Client: The target is an Agenet domain-containing protein from fabids, possibly just one domain: MRFLKNQKVEVCSKEEGFAGSFYEATILNPLYINGNEVFYKVEYKNLLEENETEPLVENVPQNEIRPLPPPLSNESGFSVNELVDVFANDGWWFGRITGKRGSYFSVYFPTTCDHIEYHVSLLRPHQDWVEQKWISYK

The starting binder is a nanobody, numbered sequentially: EVQLQASGGGLVQAGGSLRLSCAASRSLFDNSLLGWYRQAPGKQRELVASIGPFGGTNYPDSVKGRFAISRDNAENTVYLQMNSLKPEDTAVYYCNTKRFGGDPFWGQGTQVTVSS

The predicted pose of the binder on its target:
Amino acid sequence: MRFLKNQKVEVCSKEEGFAGSFYEATILNPLYINGNEVFYKVEYKNLLEENETEPLVENVPQNEIRPLPPPLSNESGFSVNELVDVFANDGWWFGRITGKRGSYFSVYFPTTCDHIEYHVSLLRPHQDWVEQKWISYK
Amino acid sequence: EVQLQASGGGLVQAGGSLRLSCAASRSLFDNSLLGWYRQAPGKQRELVASIGPFGGTNYPDSVKGRFAISRDNAENTVYLQMNSLKPEDTAVYYCNTKRFGGDPFWGQGTQVTVSS
């Protein structure tokens, strides 16, 4: 899989504490090879450098990058047990809906074991990028 | 200058308790995985507790049930409550922060000594 300069992507870290998160970024350098690994320089949309004035820029391995997920219709809303991503901590975090209270949803985060309530505006349907194909669960 | 400042170490008798704290700048604290590590003489540095941006915690079996990590986002401070201390817990304790996708940033260590 190859990403192009200026392509909008998500970084999907495999590190403990960040598993299950998706942070939006833009490809700055389209491709380089370091030994047997392929890396991209990315600029994050919502994360800042230590000076708190410039976007965070990092070199990220290709296997931790996916395209932006296609938009999905949520005309029917969200249901209990549905897989979602919650926008929190400046990124999207995979979770499962466990309850509903008006416009708010209780979400369990399996990778962090947190259980927190969020307004529907912070949710999107969850999708996986597997073998260059989107998998929807909605 | 932005630095992590670990404090609260000292000498304590076995069975006692200590509370370590580590203050960070906001830029090192926000959206970060926070961790406590320890290194005894002649051993590799090892994780003793971590806490994620949502507050989820992780502990190795050697300290689970005895140590508790917490974070105070208003004070940009991570804590390690150490209970039921054993001589085997004697080490220099370090805190770190790790931003998404970045390298860890380490604080200065604080000595914890547990006498039998």

How does it sit?

Consultant: The structures and binding effects here are all computed estimates, not measurements. Binder Phe54 in CDR2 rests on target Ala88, Trp93, Phe109 and Asp114, while binder Phe100 in CDR3 meets a second aromatic patch around target Phe18, Tyr23 and Tyr44. Binder Arg26 and Lys98 form salt bridges with target Glu52 and Glu15.

Client: Is the binder mutant Leu33Val/Gly56Ser bad news for binding?

Consultant: Neither good nor bad, as predicted, so the starting design remains the parent. The smaller valine still touches target Gly17 and Phe18. Serine adds hydrogen bonds to target Thr112 and Asp114, but binder Asn58 loses one to target Glu16, perhaps offsetting them.

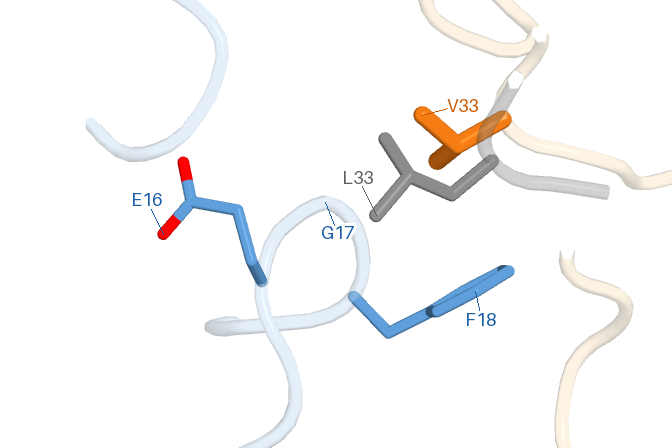
Leu33Val, old side chain gray and new orange, beside target Glu16, Gly17 and Phe18 in blue. Here and below, any dashes link polar atoms that lie close in one sampled model; only those that persist from model to model count as bonds in the text.

Client: Does Phe54His/Phe100Leu improve binding, or is it a liability?

Consultant: It improves predicted binding and becomes the parent. Histidine keeps target Trp93 and Phe109, and leucine keeps target Phe18, Tyr23 and Tyr44. Both shed other contacts, so the gain has no obvious explanation, and neither can be credited alone.

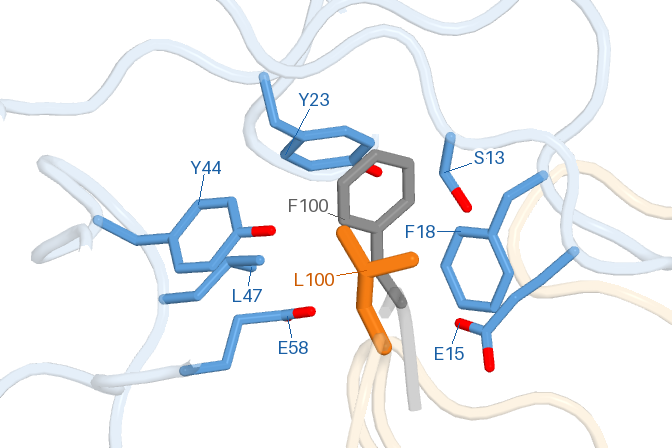
Phe100Leu among target Phe18, Tyr23 and Tyr44.

Client: Does Pro53Gln outperform the parent?

Consultant: No, it is predicted to underperform badly. The CDR2 proline lies against target Phe18 and Trp93, its backbone bonded to target Asn89. The mutant cannot be placed reliably; possibly this parent needs the rigid ring to shape its loop.

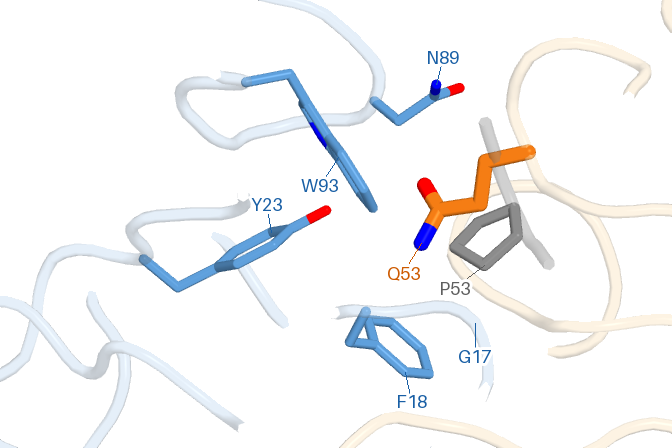
Pro53Gln near target Phe18, Asn89 and Trp93.

Client: Should I prioritize Arg26Asn/Pro53Leu/Lys98Leu?

Consultant: No, expected binding falls sharply, and no trustworthy arrangement emerges. The proline goes, along with the positive charges that pair with target Glu52 and Glu15. Any of these losses could matter.

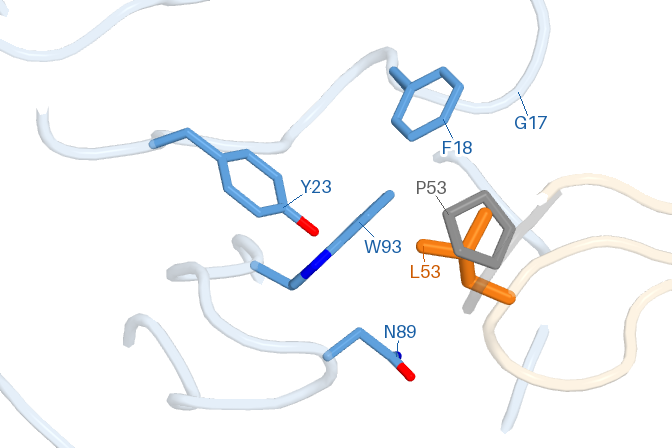
Pro53Leu near target Phe18, Asn89 and Trp93.

Client: Is Ser32Trp/Lys98Met bad news?

Consultant: Yes, very bad for predicted binding, with the binder's placement left uncertain. Methionine cannot keep the salt bridge to target Glu15, and tryptophan may crowd a spot where serine only grazes target Phe18.

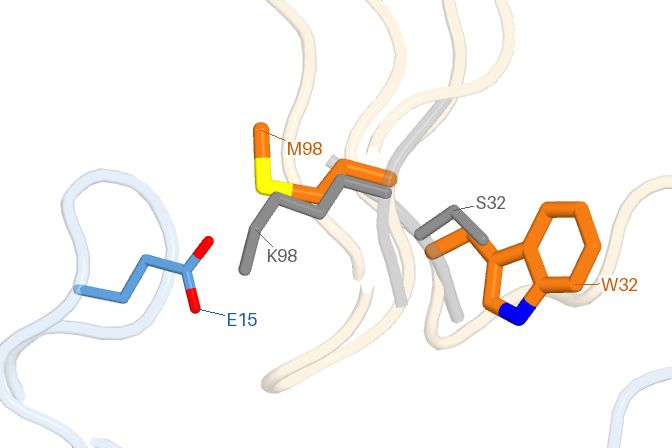
Ser32Trp/Lys98Met with target Glu15.

Client: Does Gly102Arg help binding, or hurt it?

Consultant: It helps, by the prediction, and is carried forward. The CDR3 glycine has no lasting contact, whereas arginine reaches target Glu49 for a salt bridge and hydrogen-bonds to target Val57's backbone. A long, positive side chain seems to suit this acidic loop.

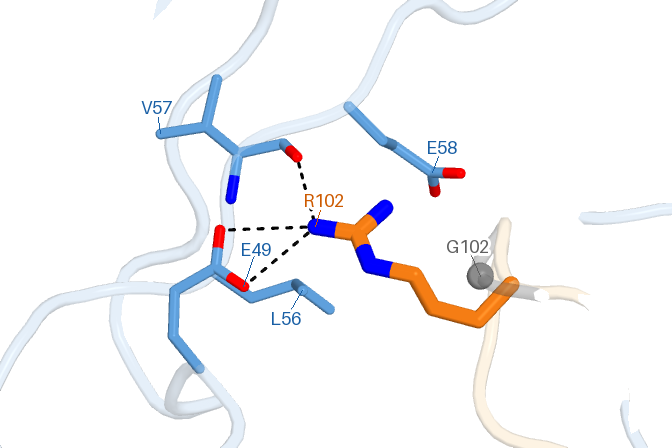
Gly102Arg beside target Glu49 and Val57.

Client: Does Asn31Asp/Arg99Phe outperform the parent?

Consultant: No, it underperforms in the model. Asparagine's hydrogen bond to target Asp90 gives way to neighbouring negative charges, which probably repel. Phenylalanine leans on target Leu56 but loses arginine's bond to target Leu48's backbone.

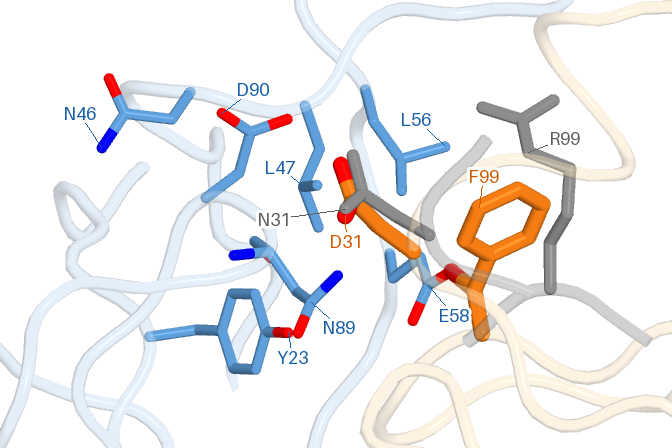
Asn31Asp/Arg99Phe with target Leu47, Leu56 and Asp90.

Client: Should I put Gly52Thr/His54Gln/Gly56Ala high on my list?

Consultant: No, predicted binding falls. Threonine and alanine add packing against target Gly17 and Thr112. Glutamine keeps histidine's bond to target Asn89 but loses target Phe109, and binder Ser50 loses its bond to target Glu16. Those losses may outweigh the gains.

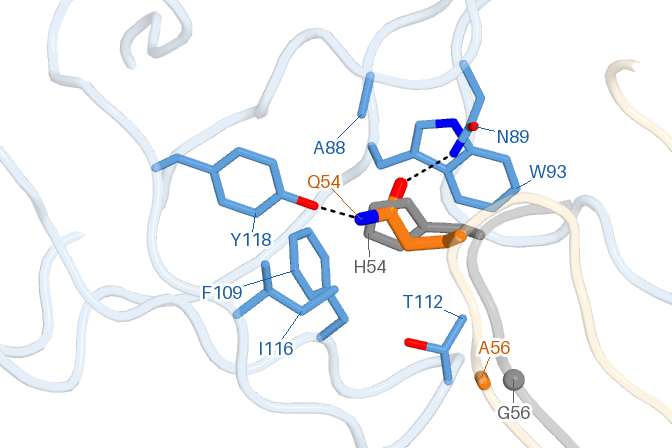
His54Gln/Gly56Ala near target Asn89, Trp93, Phe109 and Thr112.

Client: May I ask whether Leu33Val/His54Phe is bad news?

Consultant: Yes, modelled binding drops steeply. Binder position 33 shifts from target Glu16 to Gly17 and Phe18, and phenylalanine covers more surface but gives up the bond to target Asn89. Binder Leu100 and Gly101 also let go of target Glu15, which may contribute.

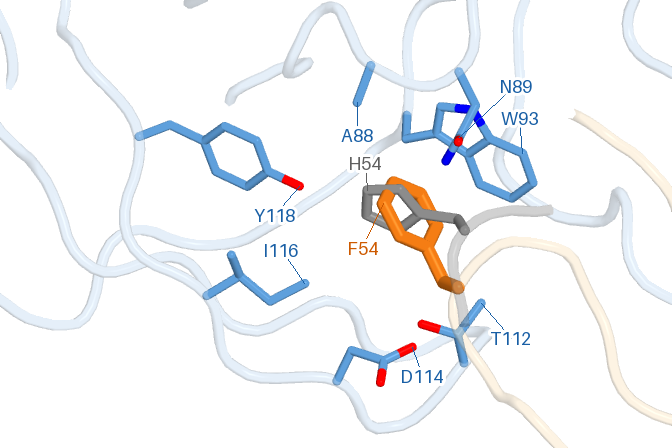
His54Phe near target Asn89, Trp93 and Ile116.

Client: Is Ser27Asn an improvement or a liability?

Consultant: A predicted improvement, and the new parent. In CDR1, asparagine stays against target Glu52 but loses the backbone bond there and the contact with target Glu50. The benefit may be indirect: binder His54, Arg99 and Leu100 pick up target Thr112, Glu50 and Tyr44, respectively.

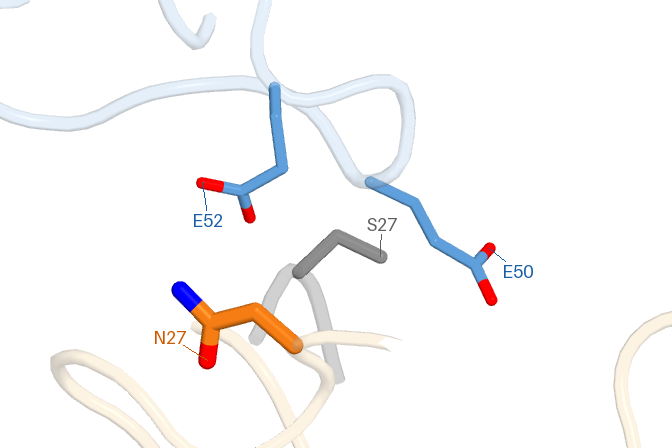
Ser27Asn beside target Glu50 and Glu52.

Client: Does Asn27Gly/Pro53Gln/His54Phe outperform that parent?

Consultant: Yes, by a wide predicted margin, and it takes over. Glycine largely releases target Glu52, glutamine rests on target Asn89, and phenylalanine adds target Ala88, Asp114 and Ile116. Binder Asn31 gains a bond to target Asn89's backbone. Pro53Gln and His54Phe both appear in much poorer mutants, so their value apparently depends on the surrounding sequence.

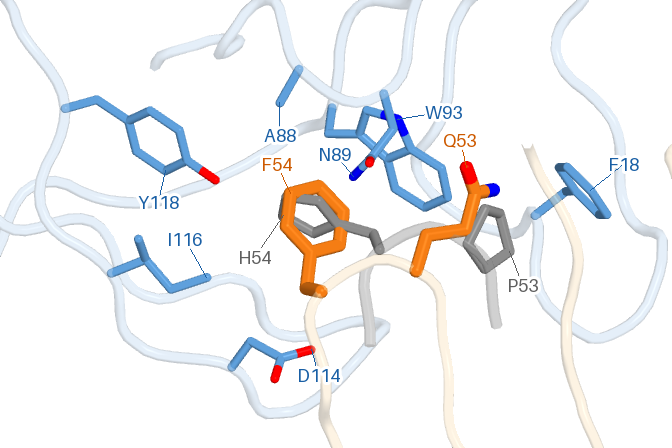
Pro53Gln/His54Phe near target Asn89, Trp93 and Ile116.

Client: Should I prioritize Arg102Lys?

Consultant: No particular reason; expected binding is about unchanged, so the parent stays. Lysine keeps the salt bridge to target Glu49 without the bond to target Val57, suggesting that charge is what counts.

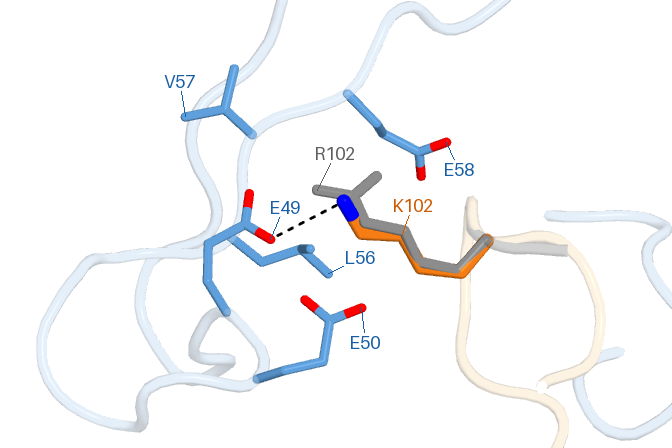
Arg102Lys beside target Glu49 and Val57.

Client: Would Leu33Asn be bad news?

Consultant: No, it is predicted to be neutral, and leucine stays. Packing against target Glu16 and Gly17 is exchanged for a hydrogen bond to that glycine's backbone, seemingly an even trade.

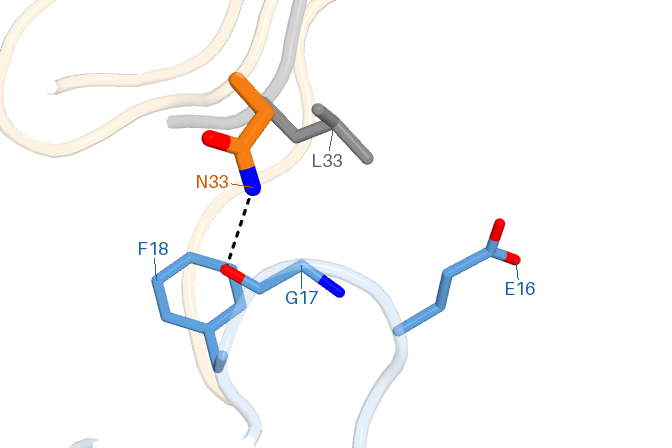
Leu33Asn beside target Glu16, Gly17 and Phe18.

Client: Does Arg26Gly/Leu33Pro improve binding, or is it a liability?

Consultant: It is a large predicted liability. Glycine removes the salt bridge to target Glu52. Proline touches target Gly17 and Phe18 but may distort CDR1, and binder Asn31 and Gln53 both lose target Asn89. The blame cannot be apportioned.

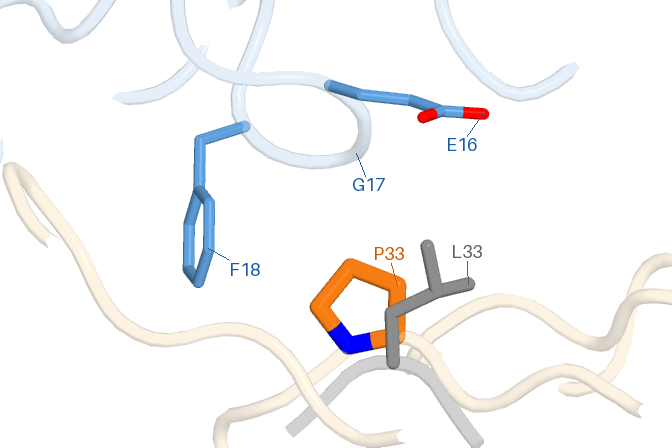
Leu33Pro beside target Glu16, Gly17 and Phe18.

Client: Does Phe54Met/Gly55Ser outperform the parent?

Consultant: No, its computed binding is weaker. Methionine keeps phenylalanine's partners and adds target Tyr118, while serine, like glycine, only brushes target Asp114. The contacts do not explain the decline.

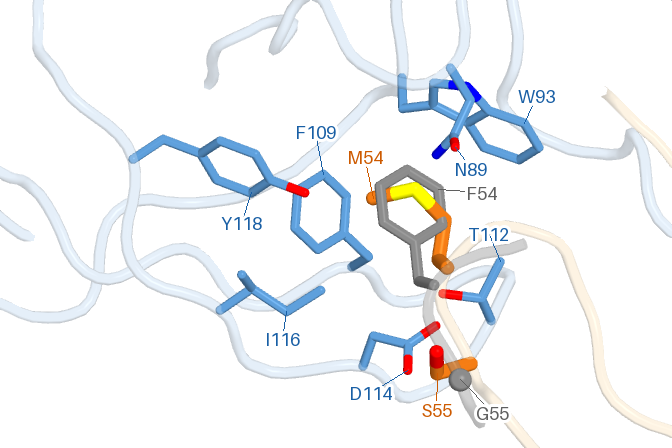
Phe54Met/Gly55Ser near target Trp93, Phe109, Asp114 and Tyr118.

Client: Should I prioritize making Gly55Leu/Arg99Met?

Consultant: No, predicted binding falls. Leucine's backbone bonds to target Asp114, but methionine, though lying against target Glu49 and Glu50, loses the salt bridge to the latter and the bond to target Leu48. An uncharged side chain plausibly suits this loop less well.

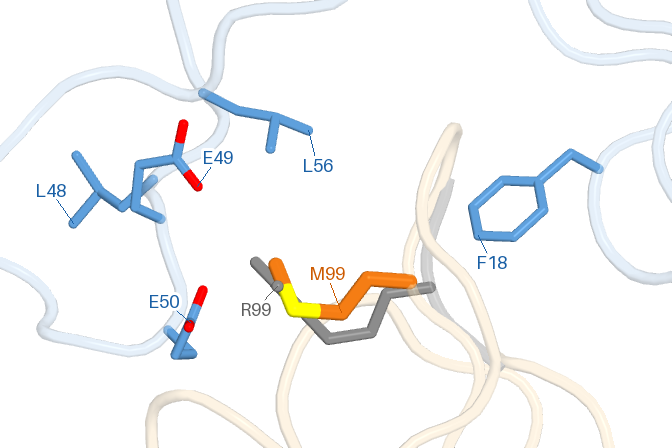
Arg99Met beside target Leu48, Glu49 and Glu50.

Client: Which design comes out best overall?

Consultant: The one carrying Ser27Gly/Pro53Gln/Phe100Leu/Gly102Arg, with a confidently modelled interface and far better predicted binding than the start: EVQLQASGGGLVQAGGSLRLSCAASRGLFDNSLLGWYRQAPGKQRELVASIGQFGGTNYPDSVKGRFAISRDNAENTVYLQMNSLKPEDTAVYYCNTKRLGRDPFWGQGTQVTVSS

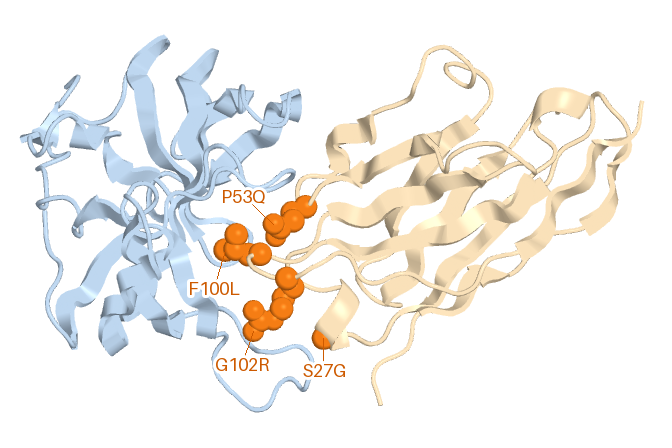
The final complex, target pale blue and binder pale orange, with changed side chains as orange spheres.

Client: What does this target want from a binder?

Consultant: The predictions favor hydrophobic side chains on both aromatic patches: binder Phe54 on target Trp93 and Phe109, and binder Leu100 on target Phe18, Tyr23 and Tyr44. They also favor positive charges along the acidic loop, with binder Arg26, Arg99 and Arg102 facing target Glu52, Glu50 and Glu49. The evidence is cleanest at binder position 102, where lysine also serves.

On the binder, they support keeping Asn31 for hydrogen bonding, allow leucine or asparagine at 33, and favor Gly27, Gln53 and Phe54 as a set. They lean against a negative charge beside target Asp90, proline at binder position 33, and removing the charge from binder Arg26, Lys98 or Arg99, though each warning rests on combined replacements.